Interviewer: How does an antibody grip a surface that mixes arginines and histidines with exposed hydrophobic side chains and open backbone? That is the problem at this site on BolA, a DNA-binding transcriptional regulator from Alphaproteobacteria.

Target: MSRADEIQSKLEAAFEASQIEVRNDSGRHAGHSGDDGSGESHFHVVLRAPEFAGQSRIARHRAVHSALGPELVSAIHALSLDLDT

Starting Fv, numbered sequentially along each chain: VH: EVQLVESGGGLVQPGGSLRLSCAASGFTFSDFNMNWVRQAPGKGLEWVGEIRLILSTWTTHYAESVKGRFTISRDDSKNSLYLQMNSLKTEDTAVYYCARDPAPWEDPDDPTYYEAPWGQGTTVTVSS VL: DIVMTQTPLSLSVTPGQPASISCKSSQSGPDSDFDRFLNWVLQKPGQSPQRLIYEGSNRDSGVPDRFSGSGSGTDFTLKISRVEAEDVGVYYCMQNLLTTTFGQGTKLEIK

A model of the two together, with the target as the first chain:
Amino acid sequence: MSRADEIQSKLEAAFEASQIEVRNDSGRHAGHSGDDGSGESHFHVVLRAPEFAGQSRIARHRAVHSALGPELVSAIHALSLDLDT
Amino acid sequence: EVQLVESGGGLVQPGGSLRLSCAASGFTFSDFNMNWVRQAPGKGLEWVGEIRLILSTWTTHYAESVKGRFTISRDDSKNSLYLQMNSLKTEDTAVYYCARDPAPWEDPDDPTYYEAPWGQGTTVTVSS
Amino acid sequence: DIVMTQTPLSLSVTPGQPASISCKSSQSGPDSDFDRFLNWVLQKPGQSPQRLIYEGSNRDSGVPDRFSGSGSGTDFTLKISRVEAEDVGVYYCMQNLLTTTFGQGTKLEIK
């Protein structure tokens, strides 16, 4: 199972999302600092979920990291998030 | 006034158990994620764990040093946070603080929602 | 786990002089907003810890403007422009993205 599939699955389990998009950006960062050569180190996530209503940006980011869990997050070198309702 | 008061510390032998409590007042306890942090004598701060609301479920995370031995719980009807400590070791000797996160949402009408208060701590000594 | 490494571990400063404390994280990229999860905590002698700086650079209520936080990537700094006697204590950097980790602490003393 790819890291993108794993991210998708964990977000589906934690949020009643209207939109989840997981983009593997590792190709853009090949050969740069933080690239581990796996092709699975850099991701961008778009998540639209009602649970974010009224939540601060910090709270939204922490909720996503909690959903992914420390093992998966430690395997990702770079994660960028686009979070809204 | 926002207050957090820890209790339940004391002297316990290695292998024993102890339950700490943190009584919250001055805020709506059920709105806030909570942490336990400890400090061994003469040492720095070490996070013990958290209890955080995710999708209507209180989810816990623990430092590796305590995982499997300590359990965080809460009782919102009593405005209380708990730390159950089992299989205690001498290295668990510390002052234990409860600490409140800032609120996960913004409330311009209640500036205390942005505060991150700490309790005064309760001392646990694990010794033969 | 994200390891936070502080330097120096001890600092002795003449009153009125500046002080600078460095904090370096073992990872920069677990979130593109990682600097927003960087905090500074002070524990004065005999007291409970208290937050000074949150979200990288914001001072908490009641914190003097001689304190400033900055940094990005893996490198973060707390500066005190003019140290006063009341600033004595142990300063911790702390990240709270998922789990929370503290630096080892920097003890500030008056020379």

Designer: The starting design pairs heavy E50 and D101 with target R62, and light D33 with target R57, while light F37 lies against target I58, H61 and R62. All structures and outcomes here are computed, not measured.

Interviewer: Should heavy P104->I + light F37->H be considered a gain-of-binding variant?

Designer: No, it is predicted to lose heavily. The proline's backbone hydrogen-bonds to target S56, and the phenylalanine supplies a nonpolar face. The variant has no reliable pose, and either a looser loop or a more polar ring could be responsible.

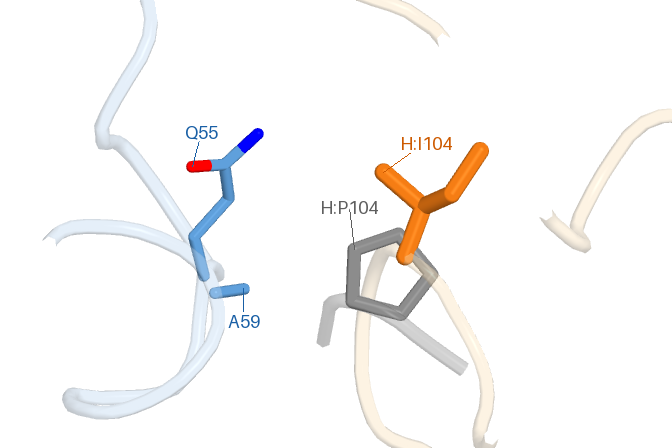
Heavy P104->I overlaid on the earlier pose, with the old side chain gray, the new one orange, and target Q55 and A59 blue. Each close-up shows one of several predicted models, with close polar atoms joined by dashes; only those that persist from model to model count as bonds in the text.

Interviewer: Is heavy E106->R worth it?

Designer: Not for binding; no change is expected. The glutamate touches target S56 and bonds backbone to backbone with target G54, while arginine finds no lasting partner. Those contacts seem dispensable here, and the starting design remains the incumbent.

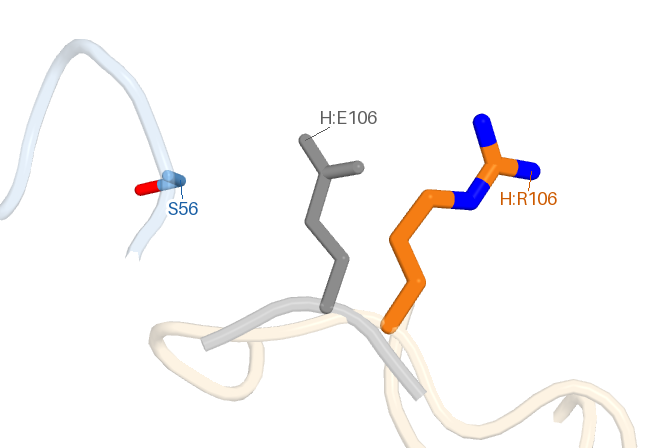
Heavy E106->R beside target S56.

Interviewer: Rate heavy E106->D + light E55->F for affinity.

Designer: Strongly negative, by prediction, with no dependable pose. Light E55 originally rests against target I58. Since heavy 106 tolerates arginine, the bulky phenylalanine is my suspect, though the shorter aspartate is not cleared.

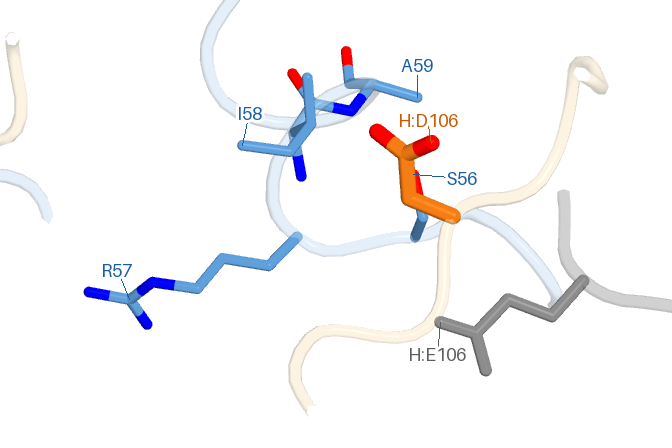
Heavy E106->D overlaid on the earlier pose, near target S56, R57, I58 and A59.

Interviewer: Does heavy D101->W gain binding?

Designer: No, a large loss is predicted. The replacement removes a salt bridge to target R62, and the complex becomes uncertain. Lost charge, added bulk or both may be the cause.

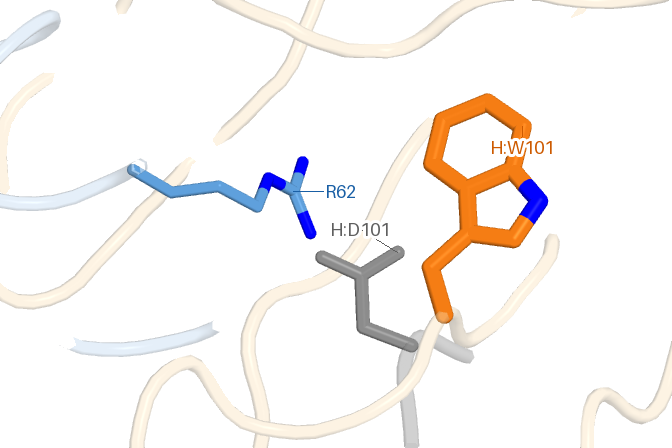
Heavy D101->W overlaid on the earlier pose, beside target R62.

Interviewer: I'm thinking about light D31->M. Worth it?

Designer: Not for binding, which is expected to hold level. Aspartate hydrogen-bonds to target H61 and H65; methionine only grazes H65. Light D33 picks up a bond to target H61, which may compensate. The incumbent stays.

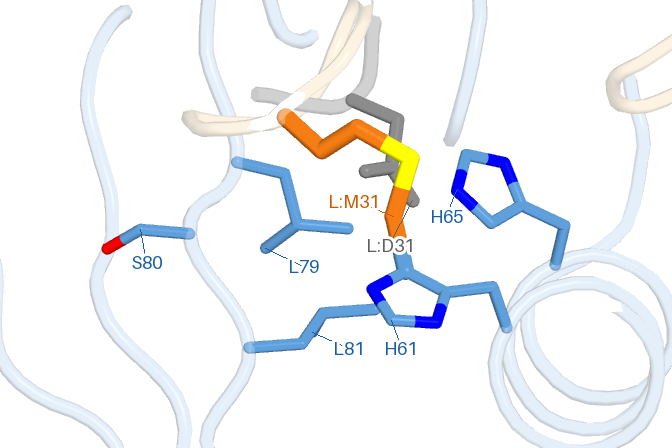
Light D31->M among target H61, H65, L79, S80 and L81.

Interviewer: Is light F37->W positive, negative or null for affinity?

Designer: Predicted to be sharply negative, without a trustworthy pose. Phenylalanine fits against target I58, H61 and R62, and the larger indole probably lacks room there.

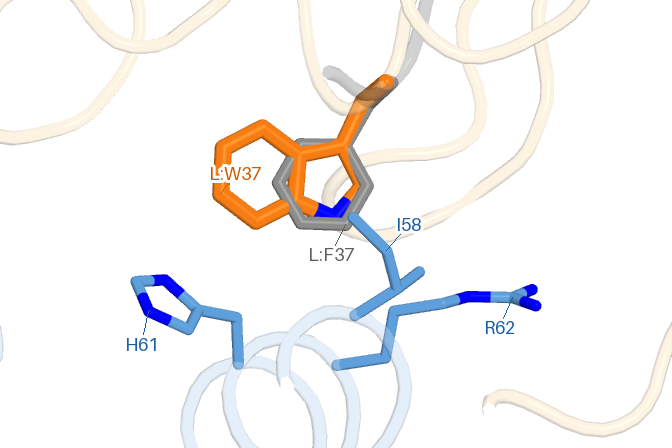
Light F37->W overlaid on the earlier pose, with target I58, H61 and R62.

Interviewer: Should light D31->S + light F37->V count as a gain?

Designer: No, modelled binding falls and the placement is uncertain. The aspartate's bonds to the target histidines look expendable from the methionine round, so I suspect valine is too small to replace the ring. The pair cannot prove that.

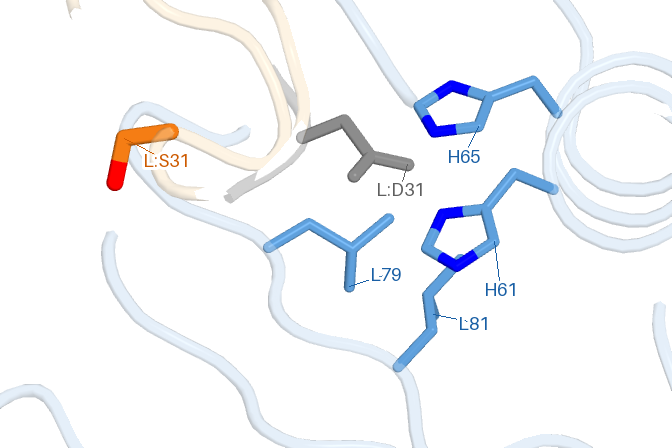
Light D31->S overlaid on the earlier pose, with target H61, H65, L79 and L81.

Interviewer: Would light D33->R be worthwhile?

Designer: Probably not; binding is predicted to fall steeply. Aspartate pairs with target R57 and touches target H61. No firm pose emerges for arginine, which plausibly turns attraction into repulsion.

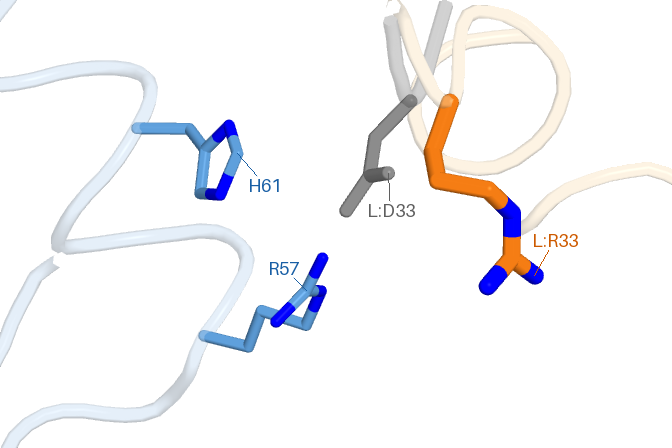
Light D33->R overlaid on the earlier pose, near target R57 and H61.

Interviewer: How do you rate heavy P102->R?

Designer: Positive for predicted affinity. Proline has no stable target contact, whereas arginine reaches far enough to brush target S56 and I58. Heavy L55 gains target A63 and light R36 gains target R57, although heavy D101 loses its salt bridge. Reach or a freer backbone may explain the gain. This becomes the incumbent.

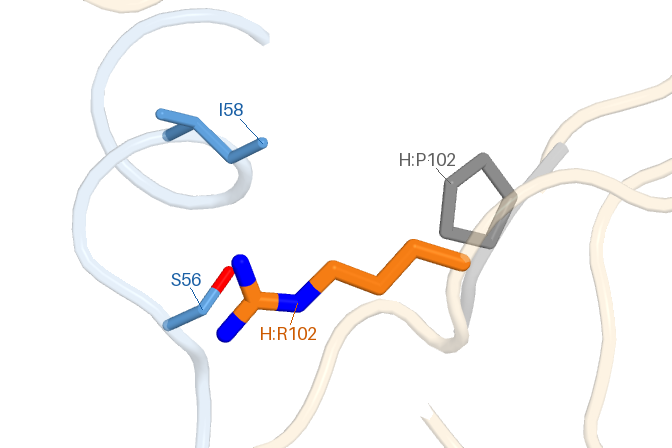
Heavy P102->R with target S56 and I58.

Interviewer: Is heavy W105->Y + light P30->V a gain-of-binding variant?

Designer: Yes, a gain is predicted, and both carry forward. The old residues only skim the target. Tyrosine settles against target G54 and Q55, while valine meets target V73, I76 and A78 and bonds backbone to backbone with L79. Valine suits that nonpolar patch and has the amide hydrogen proline lacks, but neither replacement earns sole credit.

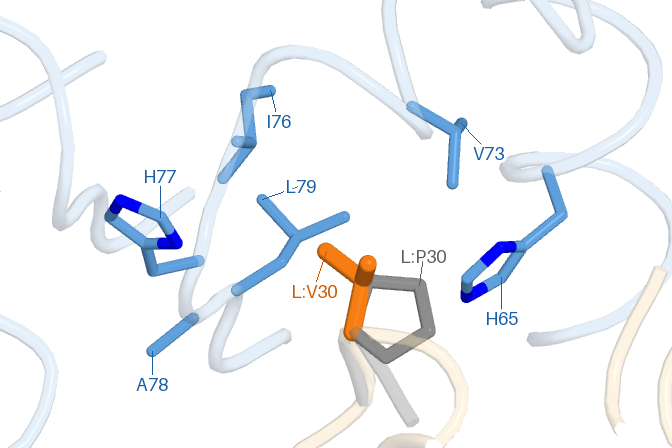
Light P30->V near target V73, I76, A78 and L79.

Interviewer: What about heavy Y114->K? Worth it?

Designer: Probably not; a large fall in binding is predicted. Neither residue holds onto the target, yet the pose shifts and heavy R102 leaves target I58. The tyrosine may support the loop from within the antibody.

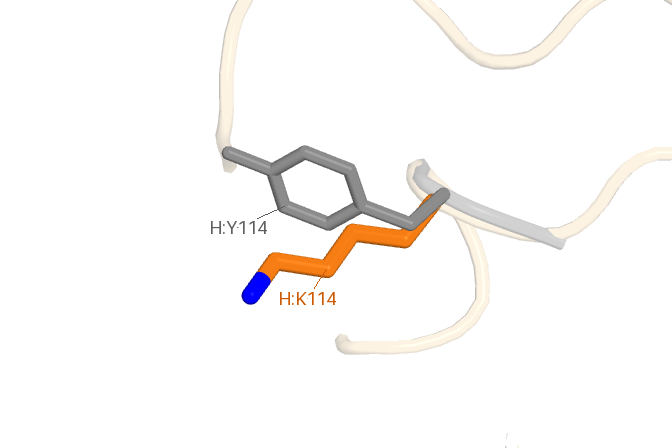
Heavy Y114->K, with the old binder overlaid on the new pose and no target residue close enough to draw.

Interviewer: Rate heavy P108->S + light G56->A.

Designer: Positive for computed affinity, so both join the incumbent. Neither position steadily touches the target, before or after. Light L98 regains target H65 and S66, and light R36 regains target R57, while heavy Y105 and light E55 lose contacts. That exchange does not clearly explain the gain.

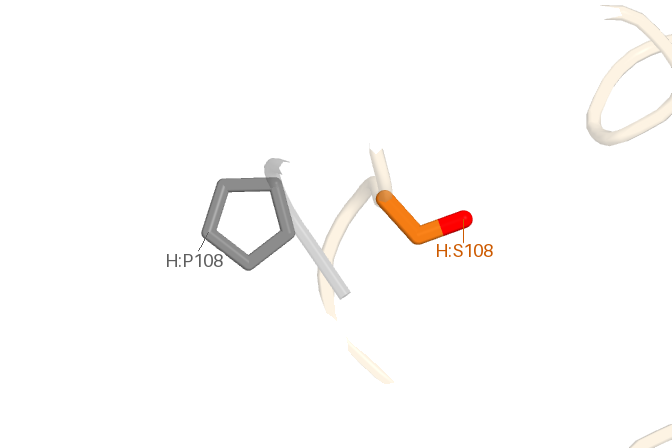
Heavy P108->S, with no target residue close enough to draw.

Interviewer: Does light L97->N gain binding?

Designer: No, predicted binding drops sharply, leaving no reliable pose. Leucine lies against target H65 and makes a backbone hydrogen bond with target R62. Asparagine is similar in size but polar, so it probably covers the histidine poorly.

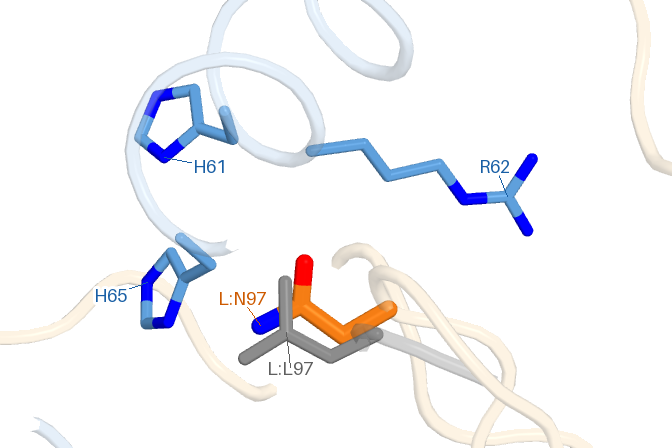
Light L97->N overlaid on the earlier pose, with target H61, R62 and H65.

Interviewer: Is light L97->S worth trying?

Designer: Probably not; another large loss is predicted, again with an uncertain pose. Two polar replacements failing suggests that leucine's hydrophobic bulk beside target H65 matters.

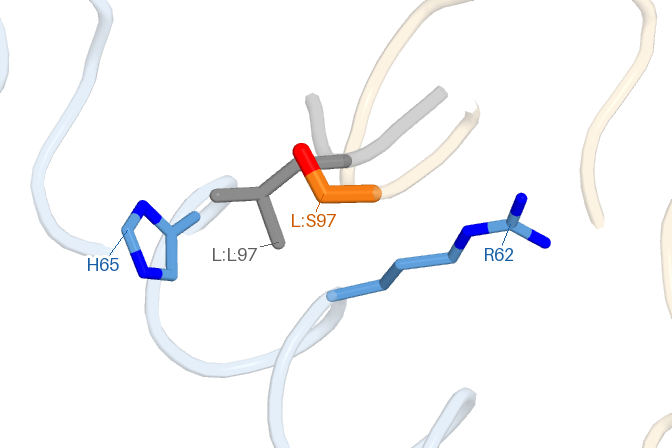
Light L97->S overlaid on the earlier pose, with target R62 and H65.

Interviewer: Positive, negative or null for heavy P104->L?

Designer: Strongly negative, as modelled. Leucine keeps the backbone-to-backbone bond with target S56, but a further bond to that serine goes. So do the bonds from heavy E106 to target G54 and light D33 to target H61. Proline's rigid ring probably holds the loop in register.

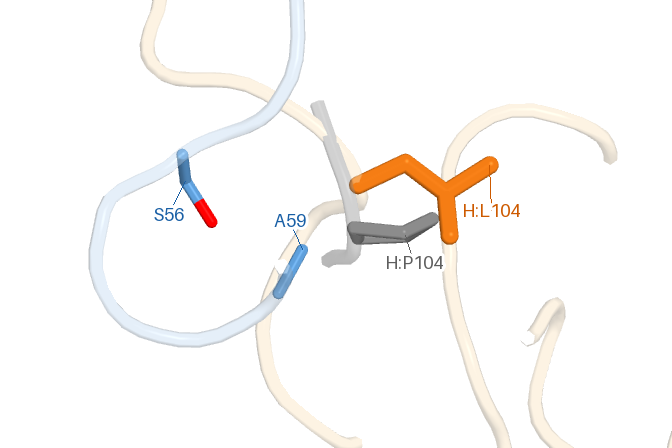
Heavy P104->L beside target S56 and A59.

Interviewer: Should heavy P104->V + light R36->L be considered a gain?

Designer: No, it is predicted to lose binding. Leucine removes a positive charge near target R57 and touches both R57 and I58, which looks sensible. But valine lets go of target S56, and heavy E106 again loses its bond to target G54. That fits a need for proline, though leucine's own effect is unknown.

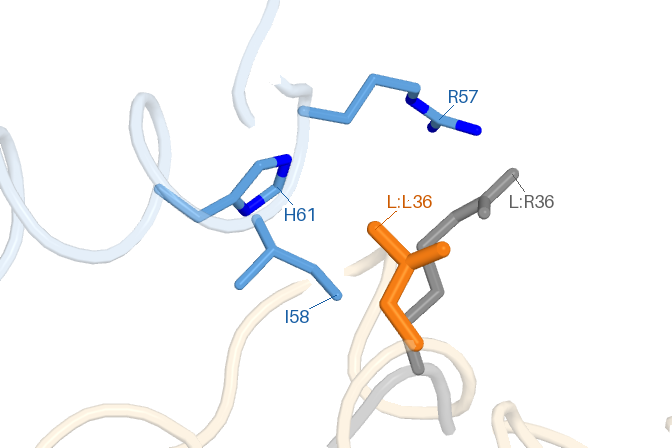
Light R36->L with target R57, I58 and H61.

Interviewer: Which design comes out best?

Designer: The one carrying heavy P102->R + heavy W105->Y + heavy P108->S + light P30->V + light G56->A. It is predicted to bind far better than the start, with a confidently modelled interface.

Final design: VH: EVQLVESGGGLVQPGGSLRLSCAASGFTFSDFNMNWVRQAPGKGLEWVGEIRLILSTWTTHYAESVKGRFTISRDDSKNSLYLQMNSLKTEDTAVYYCARDRAPYEDSDDPTYYEAPWGQGTTVTVSS VL: DIVMTQTPLSLSVTPGQPASISCKSSQSGVDSDFDRFLNWVLQKPGQSPQRLIYEASNRDSGVPDRFSGSGSGTDFTLKISRVEAEDVGVYYCMQNLLTTTFGQGTKLEIK

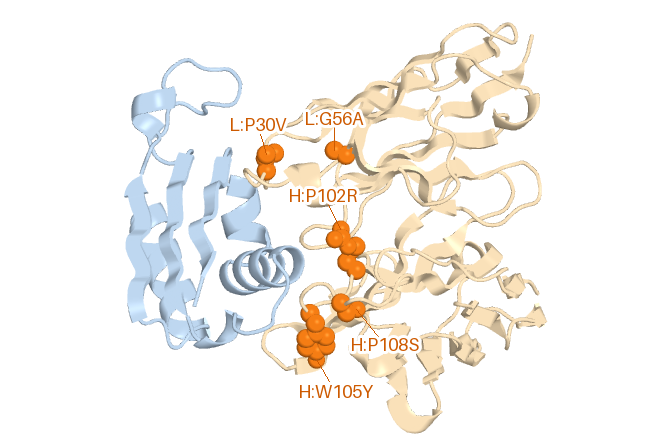
The whole final complex, with the target pale blue, the binder pale orange and side chains that differ from the start as orange spheres.

Interviewer: So what does this target want from a binder?

Designer: The predictions favor acids facing its arginines: light D33 at target R57, and heavy D101 at target R62, a bridge present again in the final design. They favor phenylalanine at light 37 against target I58 and H61, and leucine at light 97 against target H65. Backbone bonds secure the flanks, with heavy P104 at target S56 and light V30 and S32 at target L79.

They also favor arginine over proline at heavy 102, while the other retained replacements are supported only as pairs. Light 31 and heavy 106 each tolerate a very different residue in the starting design. The changes to avoid are positive charge at light 33, tryptophan at heavy 101, resizing light 37, polar residues at light 97, and disturbing heavy P104 or Y114, which probably shape the binding loop.